# Mutations in a minibinder against a Micrococcales ester cyclase

The target was an ester cyclase from Micrococcales.

Target sequence: METAEKAVVRRFYEIAGRPEDLDEVVAPDLKGHAGAGSDLAELKASLASFLVPFPDLTPELRYLVQEDDLVSVWLTYTATHQADFAGVPASGRRVKFAEWDLMRVRDGKIVEITQYCDLFTIMSQIGALPTAAPA

Starting binder: SEEERKELKEKIRRYIEKLKDYVEKEDDDEKVLGAKIFISHLEELLDAVEKGIIELKTAISLLKYILKSDRNIKKLLTSN

Backbone model:
């Protein structure tokens, strides 16, 4: 039987394509780190801005590992590059890249999140770097 | 230009140095982990610029994107 904490985390990814709905699973006093921004407002803005070049962003959760109230998530995203990303115009290319997230869950809500996104795989796949094959 | 590229590399190196100093002095594990992720991204960017495998304009845009992702880190790196 899956833990309540893992269920909250899975729900986060189910609704992340609608950042305005994140309050369902994310605490209003969220503390964010690295790619997640510093707080809930920044997390919502970051996700919303990422969906502009990648509107069909689709998560595939690979592993959820839990210790106490911490859930570590390893996932793959796929998407189509459809608008400017980091100064690179829409290429129409498919991307597939890894993300690792660490989330603390308390009282049914995510209260802290650290996010690592494999930015250089994205940049390579959209044609900004010569050293990797497209997705 | 070659001058702009040199200036970009020096800026990235300075940011990495500031973050390494921050990591050394900070006791909060989650803040340290977050800073280490930024160091990793900046080191990859610096390597790409040094090897000439990323266009200068793209590298500048990517640096701005990296800095935008965390207001606290951005403030740390750009304030004095």
């Amino acid at each position: 039987m899956e833990t309540a904490e893992k269920a909250v985390v899975r729900r986060f990814y189910e609704i992340a394509g609608r950042p305005e709905d994140l309050d369902e699973v994310v605490a209003p006093d969220l503390k964010g780190h690295a790619g997640a921004g510093s707080d809930l407002a920044e997390l919502k803005a970051s996700l919303a801005s990422f969906l502009v070049p990648f509107p069909d962003l689709t998560p595939e959760l690979r592993y959820l590992v839990q210790e106490d109230d911490l859930v570590s998530v390893w996932l793959t995203y796929t998407a189509t590059h459809q608008a400017d990303f980091a100064g690179v115009p829409a290429s129409g290319r498919r991307v597939k890249f890894a993300e690792w997230d660490l989330m603390r869950v308390r009282d049914g809500k995510i209260v802290e999140i650290t996010q690592y996104c494999d930015l250089f795989t994205i940049m390579s796949q959209i044609g900004a770097l010569p050293t990797a094959a497209p997705a | 230009s070659e001058e702009e590229r040199k200036e970009l590399k020096e800026k990235i190196r300075r940011y990495i140095e500031k973050l390494k100093d921050y990591v050394e002095k900070e006791d909060d594990d989650e803040k340290v982990l977050g800073a280490k992720i930024f160091i990793s991204h900046l080191e990859e960017l610096l390597d790409a610029v040094e090897k000439g495998i990323i266009e200068l304009k793209t590298a500048i845009s990517l640096l701005k994107y990296i800095l935008k992702s965390d207001r606290n880190i951005k403030k740390l790196l750009t304030s004095n």

All structures and binding outcomes described here came from computation, and none was measured experimentally.

## Leucine in place of Glu44

The first candidate, with leucine in place of the binder's Glu44, was a far poorer predicted binder than the starting design. The glutamate, in helix 2, had rested against target Phe120, whereas the mutant could not be placed reliably on the target. Greater hydrophobicity apparently offered no advantage here, despite the aromatic neighbor.

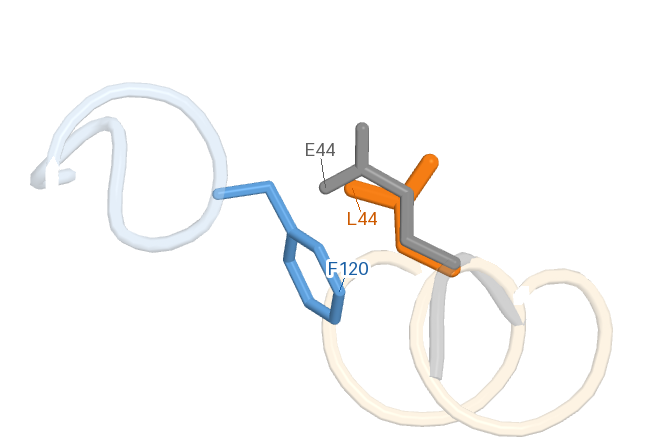
Leucine (orange) in place of Glu44 (gray), overlaid on the earlier pose, with target Phe120 (blue). Throughout, dashed lines are the polar contacts of just the one model drawn; the text counts only contacts that most of the models share.

## Methionine in place of Arg71

Methionine in place of Arg71, in helix 4, gave a much poorer predicted binder than the starting design. The arginine had formed salt bridges with target Asp39 and Glu42, and a backbone hydrogen bond to Ser38. Uncharged methionine yielded no dependable binding mode, suggesting that this version of the binder relied on the charge pairing.

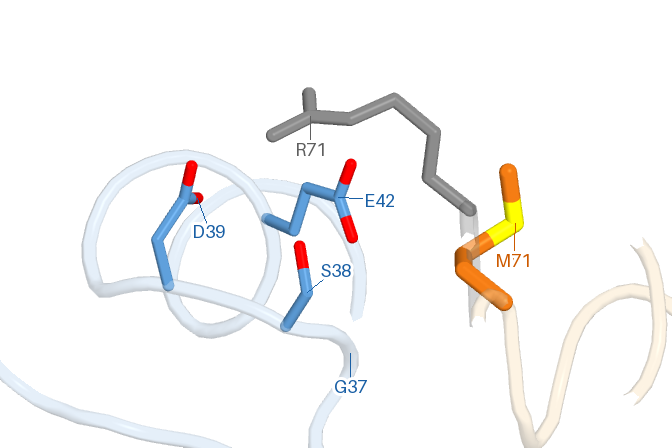
Methionine in place of Arg71, with target Ser38, Asp39 and Glu42.

## Tryptophan in place of Gly34

With tryptophan in place of Gly34, the candidate was a far poorer predicted binder. This helix 2 glycine had only grazed target His33, Ala34 and Thr114. The mutant had no well-defined placement, probably because the gap could not hold an indole ring.

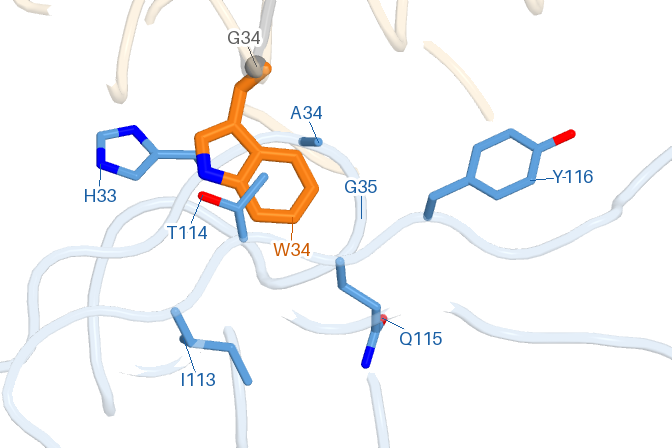
Tryptophan in place of Gly34, overlaid on the earlier pose near target His33, Ala34 and Thr114.

## Lysine in place of Ile37

Lysine in place of Ile37, in helix 2, made a poorer predicted binder. Isoleucine had contacted target Ala34 and Tyr116, but lysine kept only the tyrosine. Contacts gained elsewhere did not compensate, so a branched nonpolar side chain seemed to suit this patch better than a flexible, charged one.

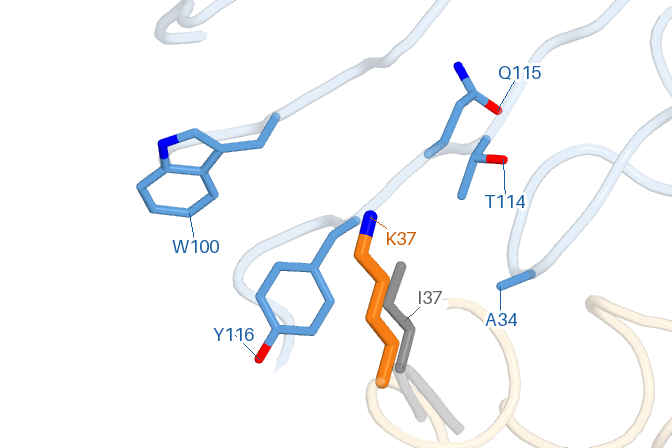
Lysine in place of Ile37, with target Ala34 and Tyr116.

## Phenylalanine in place of Leu45

The candidate carrying phenylalanine in place of Leu45 was a much poorer predicted binder. Leucine had met target Phe120 from helix 2, and no convincing complex emerged after the mutation. The larger, rigid ring may not have fitted the same space.

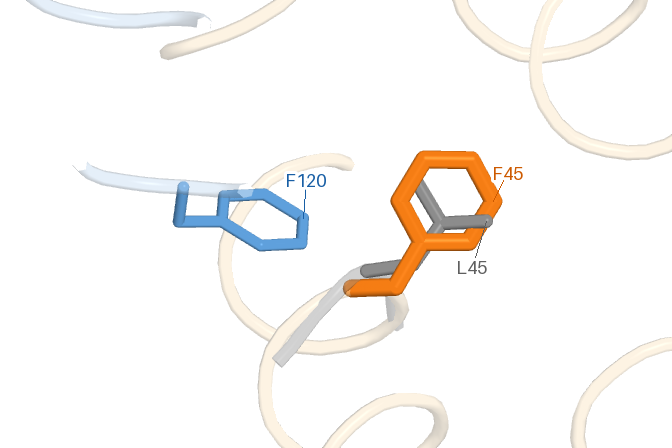
Phenylalanine in place of Leu45, overlaid on the earlier pose beside target Phe120.

## Phenylalanine in place of Leu33

Phenylalanine in place of Leu33 produced a comparable predicted binder, and the starting design remained the current lead. This helix 2 position kept its contact with target Thr114 but lost Trp100, while target Leu119 exchanged the binder's His41 for Leu62 and Ile66. The gains and losses may have balanced.

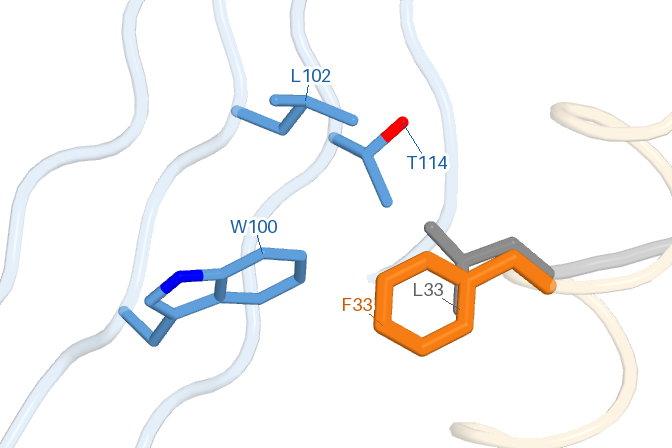
Phenylalanine in place of Leu33, with target Trp100, Leu102 and Thr114.

## Phenylalanine in place of Ser61

A far poorer predicted binder resulted from phenylalanine in place of Ser61. The small helix 3 serine had sat against Ala86 in a target loop. The mutant's position on the target was uncertain, plausibly because the ring crowded that loop.

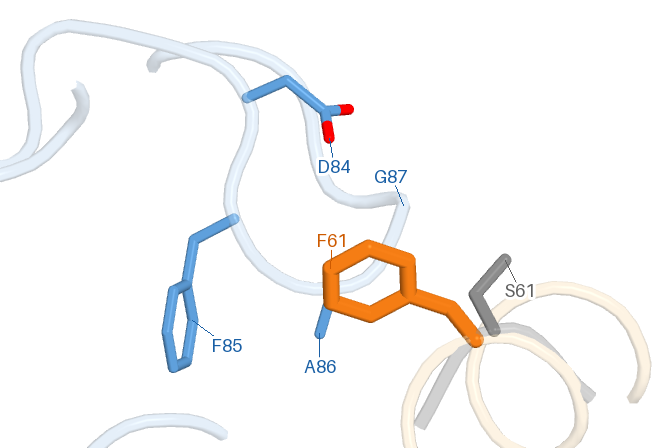
Phenylalanine in place of Ser61, overlaid on the earlier pose near target Phe85, Ala86 and Gly87.

## Glutamine in place of Ile53

Glutamine in place of Ile53 gave a better predicted binder, which became the current lead. From a binder loop, both side chains lightly brushed target Ala128, Leu129 and Pro130, and glutamine also approached Pro134. Target Leu119 again exchanged the binder's His41 for Leu62 and Ile66, but that shift had brought no benefit with phenylalanine at position 33. The contacts therefore did not clearly explain the gain, although a polar amide may suit such a loosely packed site.

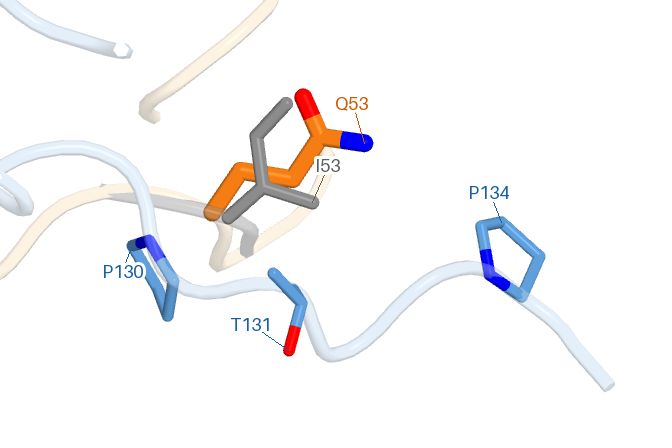
Glutamine in place of Ile53, with target Pro130, Thr131 and Pro134.

## Tyrosine in place of Ala48

With tyrosine in place of Ala48, the candidate was about as good a predicted binder as the current lead and was not retained. The helix 2 alanine had scarcely reached target Leu129, whereas tyrosine lay against both Leu129 and Phe120. There seemed to be room for a ring but little to gain from it.

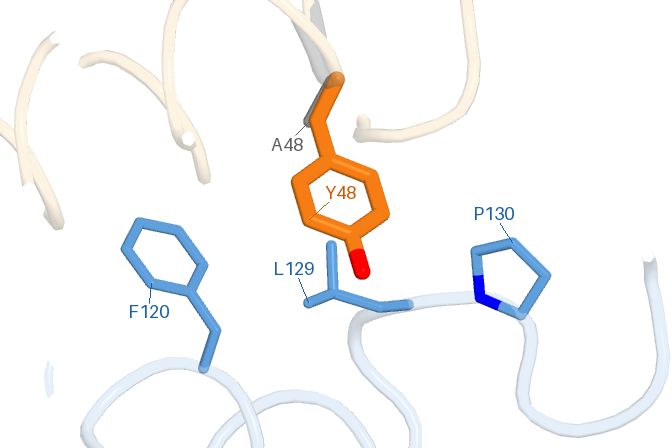
Tyrosine in place of Ala48, with target Phe120, Leu129 and Pro130.

## Glutamine in place of Ser61

Glutamine in place of Ser61 yielded a much poorer predicted binder. Contact with target Ala86 became marginal, and the binder's Arg71 lost a backbone hydrogen bond to target Glu42. Together with the phenylalanine result, this pointed to a size limit regardless of polarity.

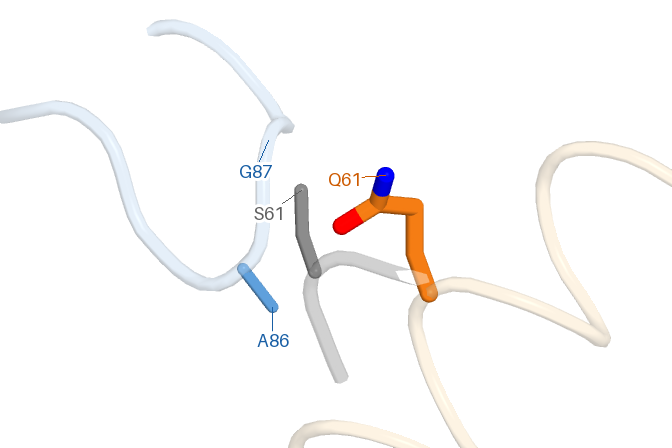
Glutamine in place of Ser61, with target Ala86 and Gly87.

## Arginine in place of Glu30

Arginine in place of Glu30, in helix 2, left an essentially equivalent predicted binder and was not kept. Glutamate had formed a salt bridge with target Arg104 while lying near the like-charged Glu112. Arginine reversed this arrangement and still touched target His33. Either charge thus met both attraction and repulsion, which could explain the tie.

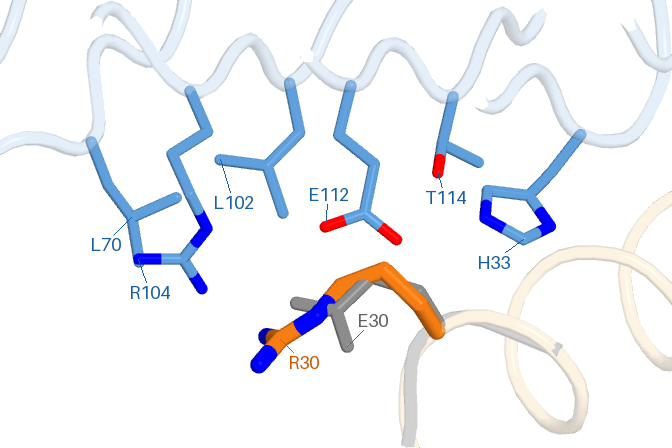
Arginine in place of Glu30, with target His33, Arg104 and Glu112.

## Valine in place of Glu44

The candidate with valine in place of Glu44 was a far poorer predicted binder. Glutamate had leaned on target Phe120, but valine, like leucine, gave no reliable complex. The position may need a polar or charged tip, although the Phe120 contact alone did not show why.

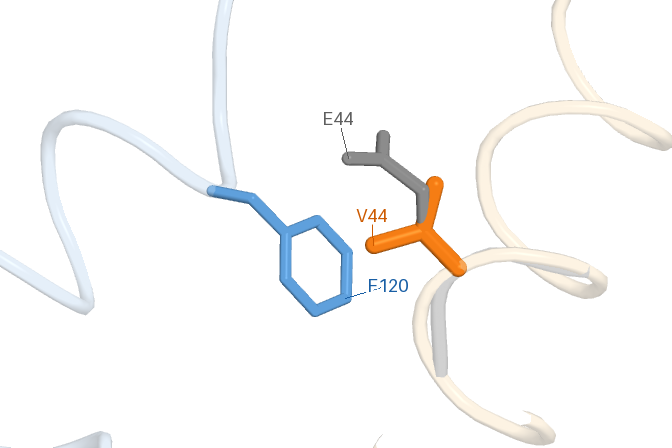
Valine in place of Glu44, overlaid on the earlier pose beside target Phe120.

## Methionine in place of Leu62

Methionine in place of Leu62, in helix 3, made a much poorer predicted binder. Both residues contacted target Leu119, Phe120 and Met123, so no lost partner accounted for the drop. Branched leucine may have fitted this hydrophobic patch more snugly than flexible methionine.

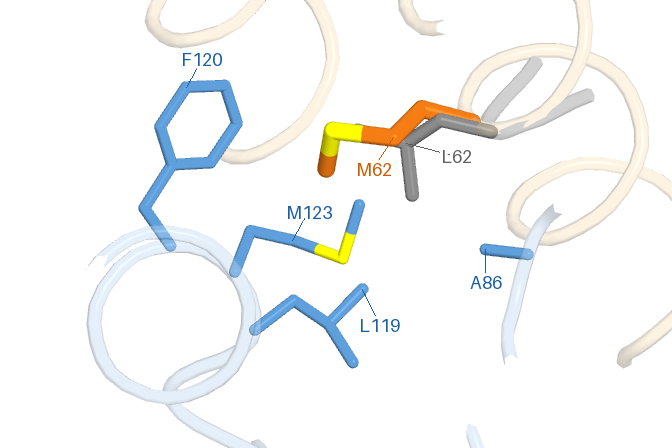
Methionine in place of Leu62, with target Leu119, Phe120 and Met123.

## Tryptophan in place of Glu30

Tryptophan in place of Glu30 produced a better predicted binder and joined Gln53 in the current lead. It kept the contacts with target His33 and Glu112 and also packed against Leu70, Leu102, Met103, Arg104, Ile113 and Thr114 on the target's strands. Elsewhere, the binder's Ser40 gained a hydrogen bond to target Tyr116. Since charge reversal had changed little, covering this surface with a broad ring probably mattered more than the salt bridge given up.

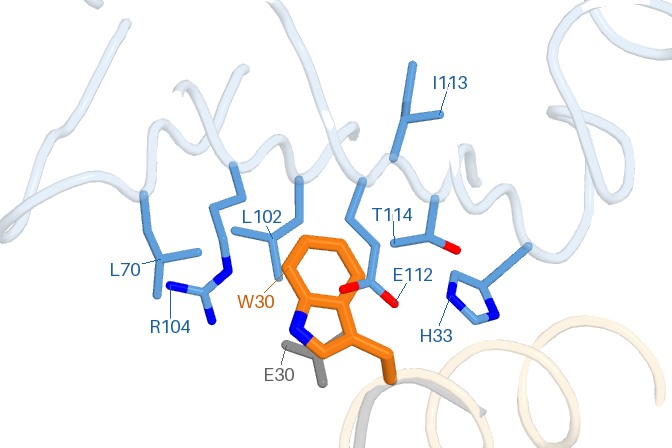
Tryptophan in place of Glu30, with target His33, Leu70, Leu102, Arg104 and Glu112.

## Serine in place of Ile66

With serine in place of Ile66, the candidate was a poorer predicted binder than the current lead. The helix 3 isoleucine had pressed against target Leu119, which serine hardly reached, and the binder's Leu62 lost that contact too. New hydrogen bonds to target Ser38 apparently could not offset the thinner hydrophobic cluster.

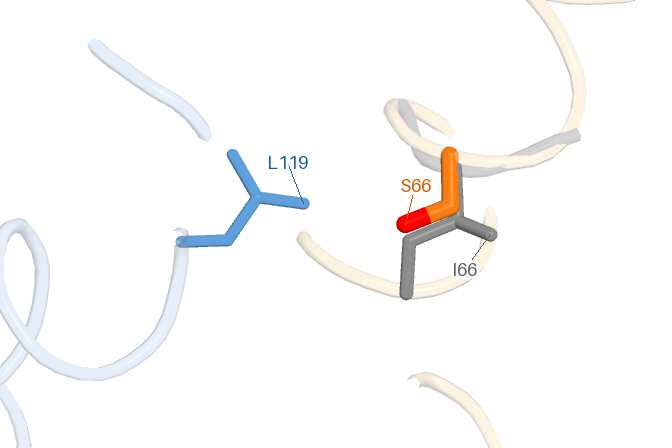
Serine in place of Ile66, with target Leu119.

## Leucine in place of Gly34

Leucine in place of Gly34 gave a far poorer predicted binder. It made fuller contact with target His33 and Ala34 than glycine had, but the binder's Ser69 lost its hydrogen bond to the backbone of target Ala34. As with tryptophan here, added bulk may have kept helix 2 from seating closely.

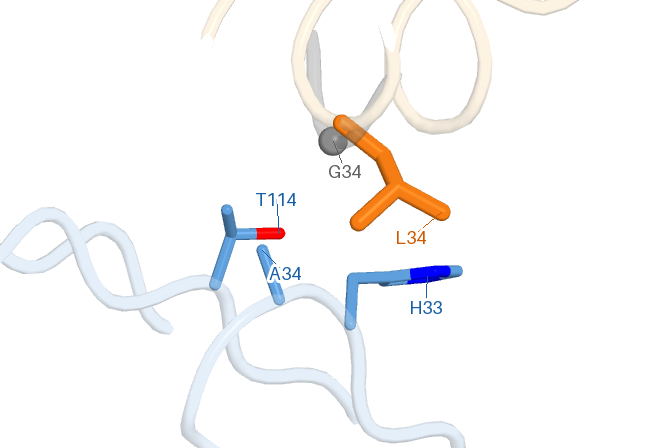
Leucine in place of Gly34, with target His33, Ala34 and Thr114.

## Threonine in place of Asp27

Threonine in place of Asp27 made neither a better nor a poorer predicted binder, and the current lead stood. This loop position had no persistent target contact before or after, consistent with the neutral outcome.

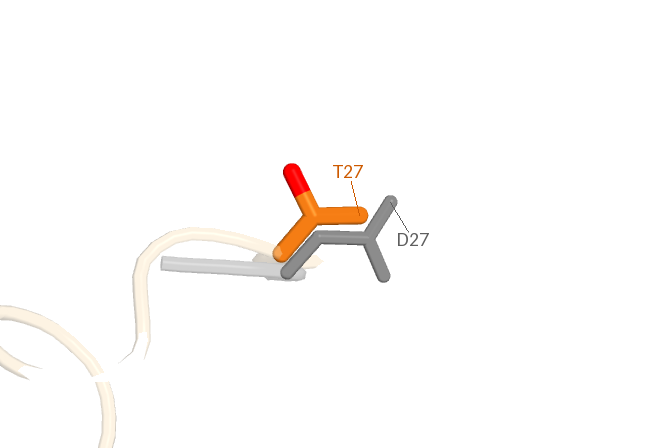
Threonine in place of Asp27, with no target residue near enough to draw.

## Methionine in place of Arg71, with Trp30 and Gln53

Introduced into the current lead, methionine in place of Arg71 gave a similar predicted binder and was not adopted. The salt bridges to target Asp39 and Glu42 disappeared, but packing and a backbone hydrogen bond with Glu42 persisted. The same mutation had been very costly in the starting design. Trp30 and Gln53 may have made the charge pairing dispensable, though their separate roles in this tolerance were untested.

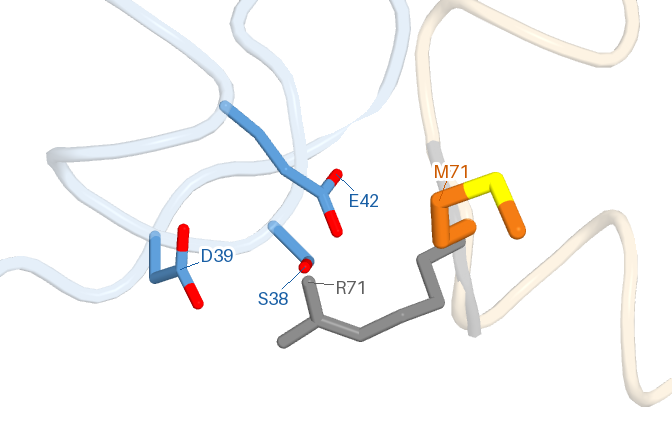
Methionine in place of Arg71, with target Ser38, Asp39 and Glu42.

## Asparagine in place of Arg71

The candidate with asparagine in place of Arg71 was a predicted binder on a par with the current lead, which was kept. Asparagine lost the salt bridges but preserved the other contacts with target Glu42 and added a hydrogen bond to it. Positive charge again appeared unnecessary in this background.

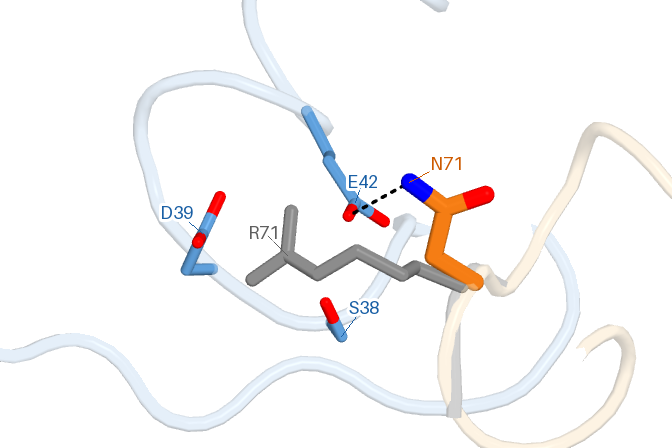
Asparagine in place of Arg71, with target Ser38, Asp39 and Glu42.

## Tryptophan in place of Glu30 with glutamine in place of Ile53

The best design carried these two mutations. It was a far better predicted binder than the starting design, and its interface was modelled with confidence.

Final binder: SEEERKELKEKIRRYIEKLKDYVEKEDDDWKVLGAKIFISHLEELLDAVEKGQIELKTAISLLKYILKSDRNIKKLLTSN

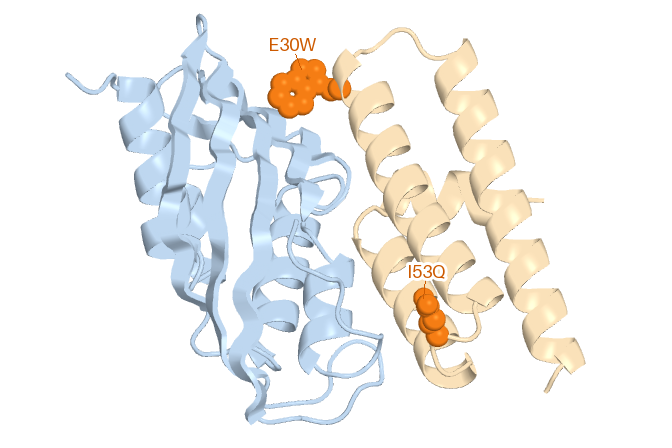
The final complex, with the target pale blue, the binder pale orange, and the binder's Trp30 and Gln53 side chains as orange spheres.

## What the predictions favored

Against the target's strands, the predictions favored a broad aromatic side chain at binder position 30 over either charge. They also favored aliphatic binder residues of particular shapes: Ile37 against target Ala34 and Tyr116, and Leu45, Leu62 and Ile66 on the patch formed by target Leu119, Phe120 and Met123. Polar residues were preferred at two binder positions, glutamate at 44 and glutamine at 53. The binder's Arg71, facing target Asp39 and Glu42, mattered at first but was replaceable once Trp30 and Gln53 were present.

The changes to avoid in the binder, by these predictions, were added bulk at Gly34 or Ser61, aliphatic replacements for Glu44, lysine at 37 and serine at 66. Even exchanges between hydrophobic residues, phenylalanine at 45 and methionine at 62, were strongly disfavored, suggesting that this target rewarded close fit more than hydrophobicity alone.